# Shaping a minibinder for a TraR/DksA family regulator

The starting design is a 65-residue minibinder that lays its third helix across a TraR/DksA family transcriptional regulator from Thiocapsa, with support from its second helix.

Target sequence: MTSDPRTYGERLQSELDALIIDIAESNDAGGTVELDQTRVGRLSRMDAMQQQAMAKNTHERYGIRRRQIEAALARIEAGTFGLCCLCREPLDSERLDSDPAVVFCADCAEAREQERGQR

Starting binder: SIAEKFIEWFKENYPEDYEQLQELIEAVEEMEEEGEENEKLEDLVEDFAIFLAGLFEKFVKKVNQ

The binder's Phe48 and Phe51 rest against target Arg67, and its Ile50 against target Val103 and Phe104. Acidic binder side chains pair with target Arg66, Arg67, Arg88, Arg112 and Arg116. All structures and outcomes here come from computation, not measurement.

## Step 1

Do Phe51Met, Leu55Ala and Glu57Asp strengthen binding?

Prediction: No, binding gets much weaker, and the binder cannot be placed reliably. Phe51 lay against target Arg67, Leu55 grazed target Ala74, and Glu57 reached target Thr80 and Arg88. Smaller side chains may fall short of these partners. The starting design remains the running best.

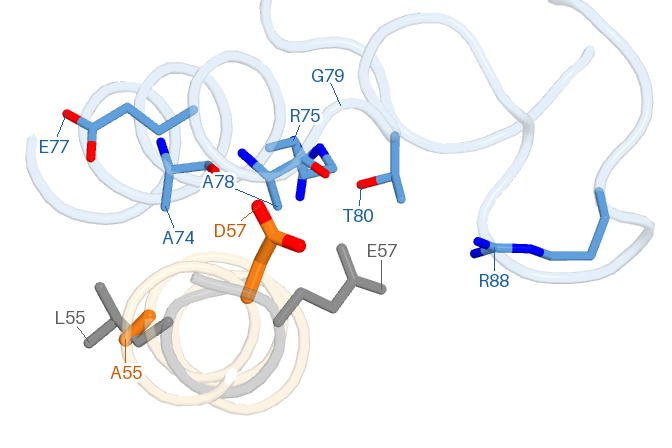
Glu57Asp and Leu55Ala overlaid on the earlier pose near target Ala74, Thr80 and Arg88, with old side chains gray, new ones orange and target residues blue. Only one of the repeated predictions is pictured each time, with dashes for its possible hydrogen bonds; some don't hold up in repeat predictions, and the text doesn't count them.

## Step 2

Might Glu37Ile, Lys40Glu and Gly54Ala loosen the binder's hold?

Prediction: No, the hold becomes firmer, and all three carry forward. Gly54 only skimmed the target, whereas Ala54 settles against target Ala71, plausibly filling a small gap and steadying helix 3. Neither Ile37 nor Glu40 makes a lasting contact, though their contribution cannot be excluded.

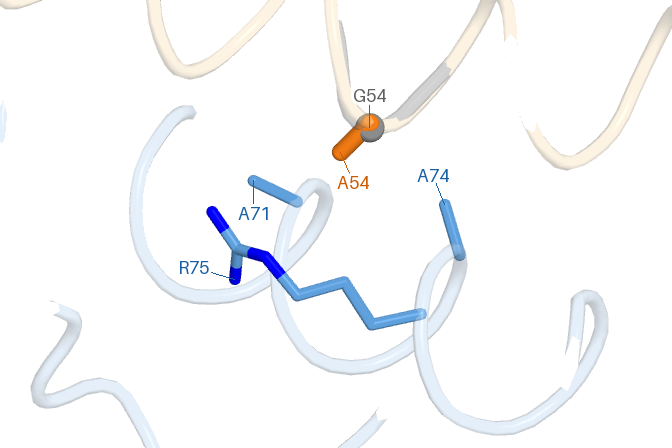
Gly54Ala beside target Ala71, Ala74 and Arg75.

## Step 3

Are Glu23His, Glu40Asp and Phe51Leu an upgrade over the running best?

Prediction: No, they are a large downgrade. Leu51 keeps contact with target Arg67 and adds Gln68, but the binder shifts, losing links to target Arg66, Glu70 and Arg116. His23 makes no stable contact, and Asp40 only brushes target Arg61. Losing the aromatic ring is a possible cause.

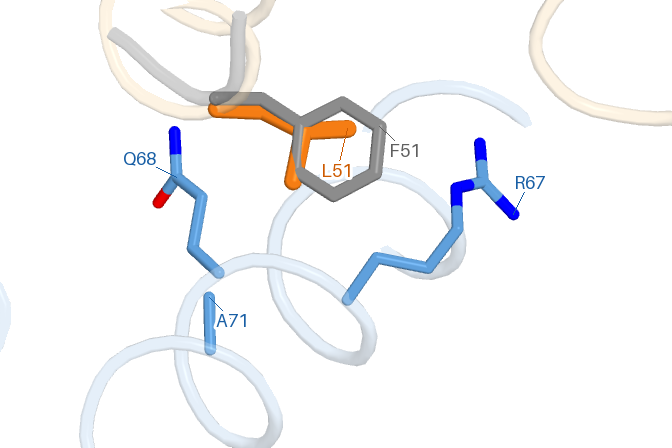
Phe51Leu beside target Arg67, Gln68 and Ala71.

## Step 4

Can Glu26Ile, Phe48Tyr and Ala54Tyr be regarded as beneficial?

Prediction: No, they are highly detrimental, leaving the pose uncertain. Glu26 had no regular partner, while Phe48 met target Arg67. Tyrosine may be too bulky for the space Ala54 occupied against target Ala71.

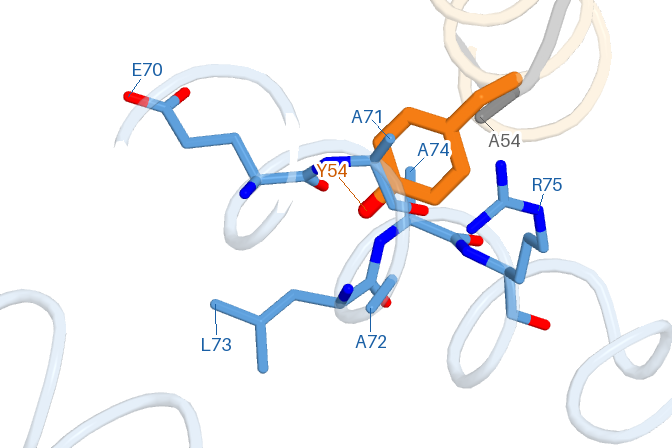
Ala54Tyr overlaid on the earlier pose near target Ala71, Ala74 and Arg75.

## Step 5

Are Leu24Ala, Ala27Pro and Asp43Glu likely to harm binding?

Prediction: Yes, they are likely harmful. Asp43 formed salt bridges with target Arg112 and Arg116, but the longer Glu43 merely grazes Arg116. Positions 24 and 27 stay off the interface, although proline could distort helix 2.

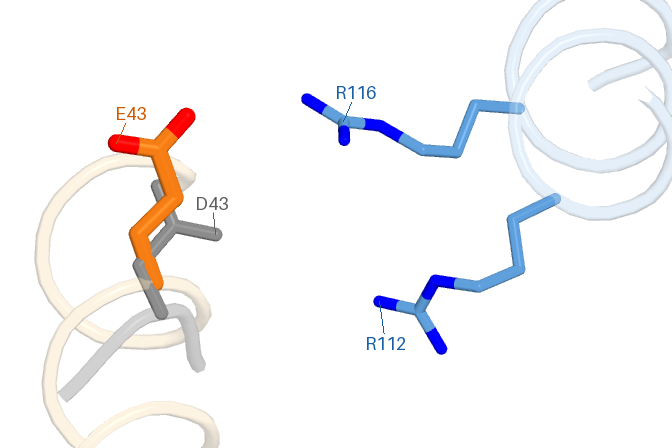
Asp43Glu beside target Arg112 and Arg116.

## Step 6

Do Leu24Pro, Glu46Ala and Phe51Leu strengthen binding?

Prediction: No, binding weakens sharply, with no dependable pose. Alanine cannot reproduce Glu46's salt bridge with target Arg112 and offers less surface to target Phe104. The Phe51 ring also disappears, and Pro24 may disrupt helix 2.

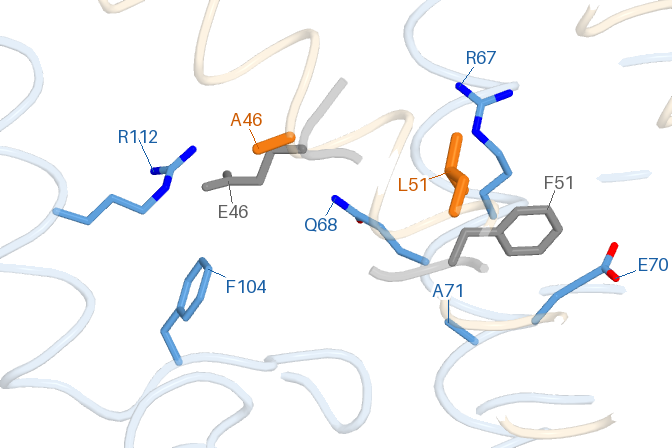
Phe51Leu and Glu46Ala overlaid on the earlier pose near target Arg67, Phe104 and Arg112.

## Step 7

Might Leu44Lys, Ile50Phe and Lys62Arg reduce the hold?

Prediction: No, the hold tightens, and this becomes the running best. Ile50 touched only target Val103, whereas Phe50 spans Cys85, Val103 and Phe104. Position 44 trades contact with target Ile64 for a salt bridge to Glu60, and Arg62 turns a glancing contact with target Glu77 into another. Together these apparently outweigh lost bonds from binder Gln20 and Asp47 to target Arg67.

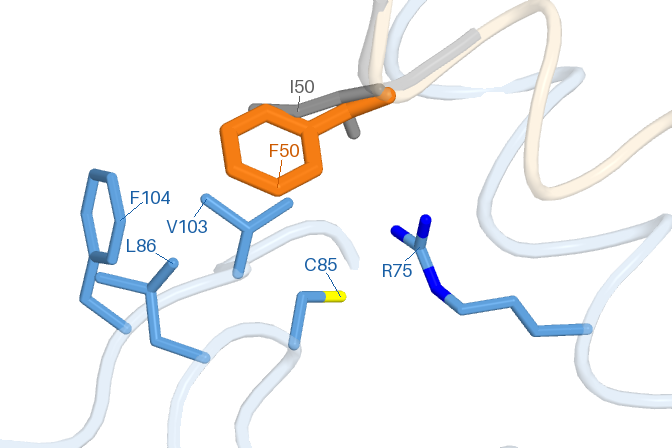
Ile50Phe beside target Cys85, Val103 and Phe104.

## Step 8

Is Ala54Glu an upgrade over the running best?

Prediction: No, it is a steep downgrade, and the binder's placement becomes unclear. This replacement acts alone, so position 54 is clearly sensitive. The snug site against target Ala71 probably cannot accommodate a longer, charged side chain.

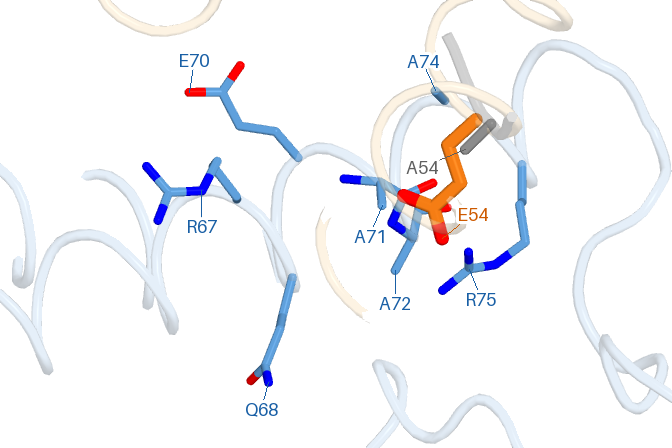
Ala54Glu overlaid on the earlier pose near target Glu70, Ala71 and Ala74.

## Step 9

Can Lys44His, Phe51Lys and Lys58Arg be considered beneficial?

Prediction: No, they are strongly detrimental, and no trustworthy pose emerges. Histidine is a poor substitute in Lys44's salt bridge with target Glu60, and Lys51 would bring positive charge toward target Arg67. Arg58 keeps the charge of the lysine that lay against target Ala74 and Glu77.

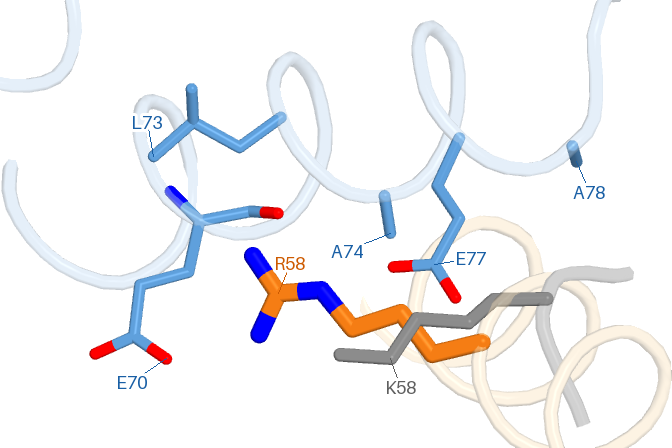
Lys58Arg overlaid on the earlier pose near target Ala74 and Glu77.

## Step 10

Is Phe48Met likely to be harmful?

Prediction: No, it is likely neutral, and Phe48 stays. Methionine leans on target Arg67 as the ring did, and binder Asp47 regains its salt bridge there. Position 48 seems not to require an aromatic side chain.

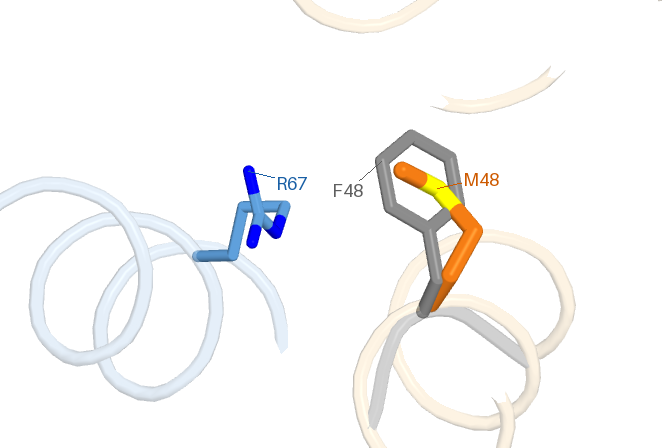
Phe48Met beside target Arg67.

## Step 11

Do Glu23Lys, Phe51Tyr and Lys58Leu strengthen binding?

Prediction: No, binding stays about the same, so none is kept. Tyr51 preserves the ring against target Arg67 and also reaches Ala71. Leu58 covers target Ala74 and Glu77 as lysine did, suggesting that its hydrocarbon portion does the work. Lys23 finds no steady partner.

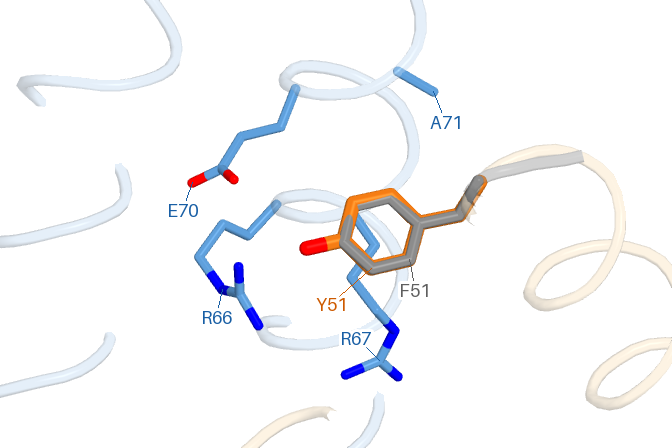
Phe51Tyr beside target Arg67 and Ala71.

## Step 12

Might Gln20Tyr loosen the hold?

Prediction: No, the hold grows firmer, giving a new running best. Gln20 only brushed target Arg67. Tyrosine lies against both Arg67 and Glu60 of the target and hydrogen-bonds to the latter, so its ring and hydroxyl both appear useful. Binder Lys44 also nestles against Glu60, while binder Tyr14 loses its hydrogen bond to target Glu70.

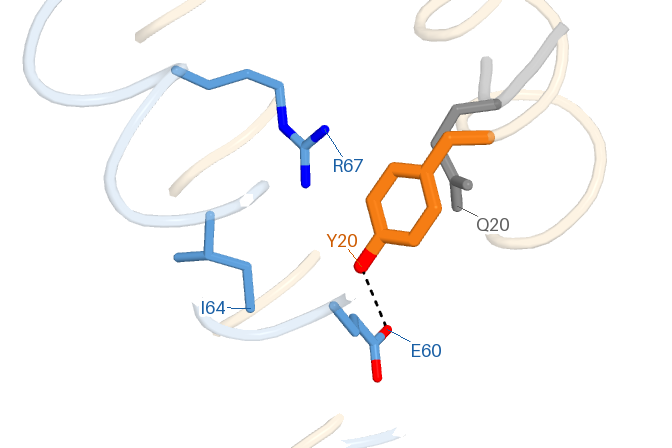
Gln20Tyr beside target Glu60, Ile64 and Arg67.

## Step 13

Are Asp17Ser, Phe48Ile and Leu55Gln an upgrade?

Prediction: No, they are a major downgrade, with the docking left in doubt. Serine lacks the charge that paired Asp17 with target Arg66 and Arg67. Branched Ile48 may fit Arg67 less well than phenylalanine or methionine, and Gln55 puts a polar group where leucine skimmed target Ala74.

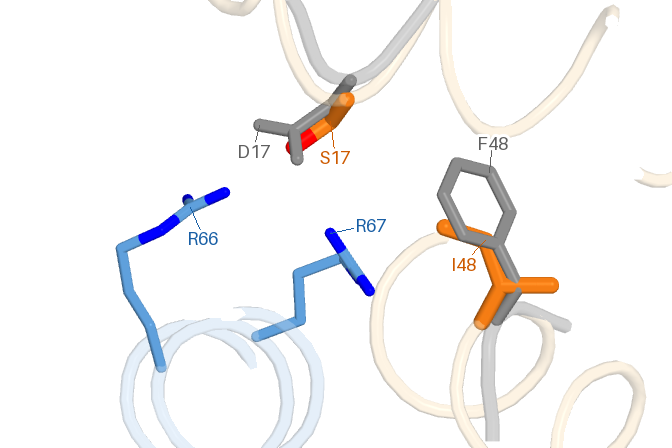
Asp17Ser and Phe48Ile overlaid on the earlier pose near target Arg66 and Arg67.

## Step 14

Can Glu39Ile, Asp47Asn and Phe51Met be regarded as beneficial?

Prediction: No, they are severely detrimental, and the binder finds no convincing position. Glu39 touched target Arg116, and Asp47 hydrogen-bonded to target Gln68. Removing their charges on an arginine-rich surface may add to the cost of losing the Phe51 ring.

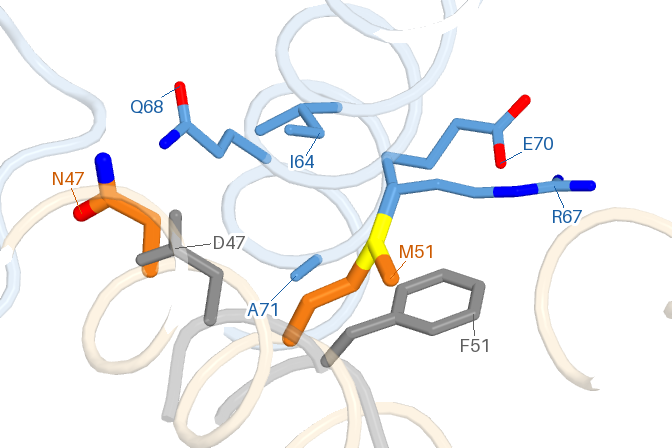
Asp47Asn and Phe51Met near target Arg67 and Gln68.

## Step 15

Is Tyr14Lys likely to harm binding?

Prediction: No, it is likely neutral, and Tyr14 remains. Lysine turns a faint contact with target Glu70 into a salt bridge but sits near positive target Arg66, while binder Asp17 approaches negative Glu70. Attraction and repulsion may cancel.

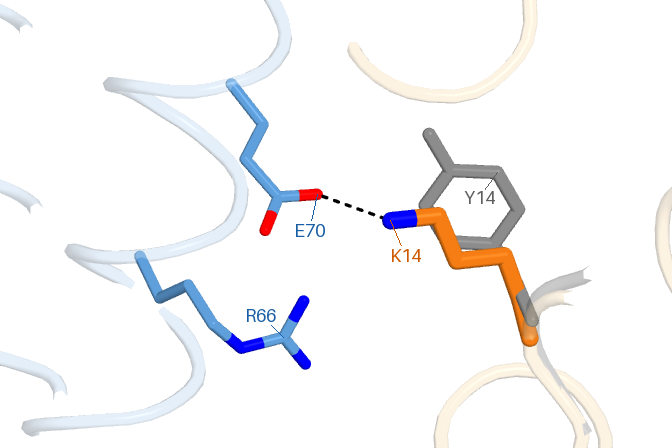
Tyr14Lys beside target Arg66 and Glu70.

## Step 16

Do Tyr20Asn, Ile37Arg and Glu46Met strengthen binding?

Prediction: No, binding gets weaker. Asn20 loses target Glu60 and scarcely reaches Arg67. Arg37 gives up the contact Ile37 had come to make with target Arg119. Met46 still touches target Phe104 and Arg112 but cannot form the salt bridge.

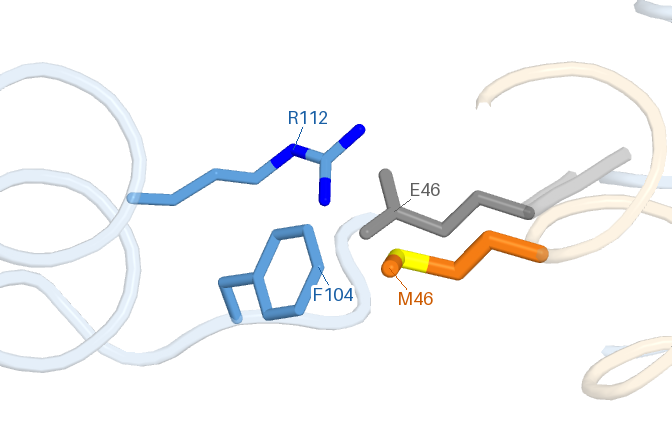
Glu46Met beside target Phe104 and Arg112.

## The overall best design

The best design comes from step 12 and carries Gln20Tyr, Glu37Ile, Lys40Glu, Leu44Lys, Ile50Phe, Gly54Ala and Lys62Arg. It is predicted to bind far better than the start, with a confidently modelled interface.

Final binder: SIAEKFIEWFKENYPEDYEYLQELIEAVEEMEEEGEINEELEDKVEDFAFFLAALFEKFVKRVNQ

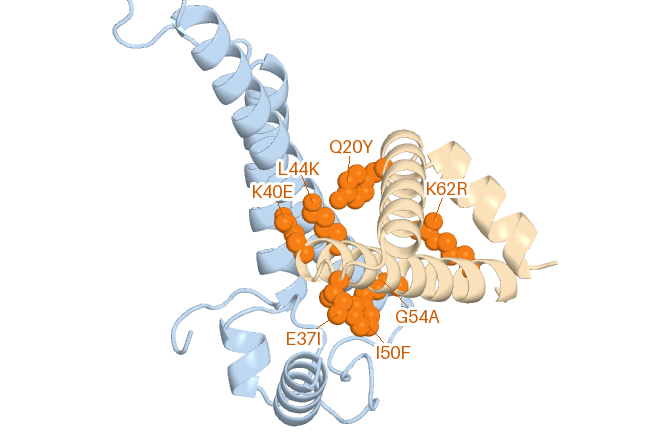
The final complex, with the target pale blue, the binder pale orange and side chains that differ from the start as orange spheres.

## What this target wants

The predictions favor surrounding target Arg67 with binder Tyr20, an aromatic residue at 51, and phenylalanine or methionine at 48. They also favor Phe50 on the target's Cys85, Val103 and Phe104 patch, and a small alanine at 54 against target Ala71.

Around this core, the favored designs match charges. Binder Asp17 meets target Arg66 and Arg67, binder Glu42, Asp43 and Glu46 meet the target's Arg112, Arg116 and Arg119 cluster, and binder Glu57 meets target Arg88. Binder Lys44 and Arg62 pair with target Glu60 and Glu77, respectively.

The predictions argue against glutamate at 54, and probably against bulk there, nonaromatic residues at 51, prolines in helix 2 and removal of interface acids. Only the effects of Gln20Tyr, Phe48Met, Ala54Glu and Tyr14Lys are isolated, so the other preferences are inferred from contacts and grouped replacements.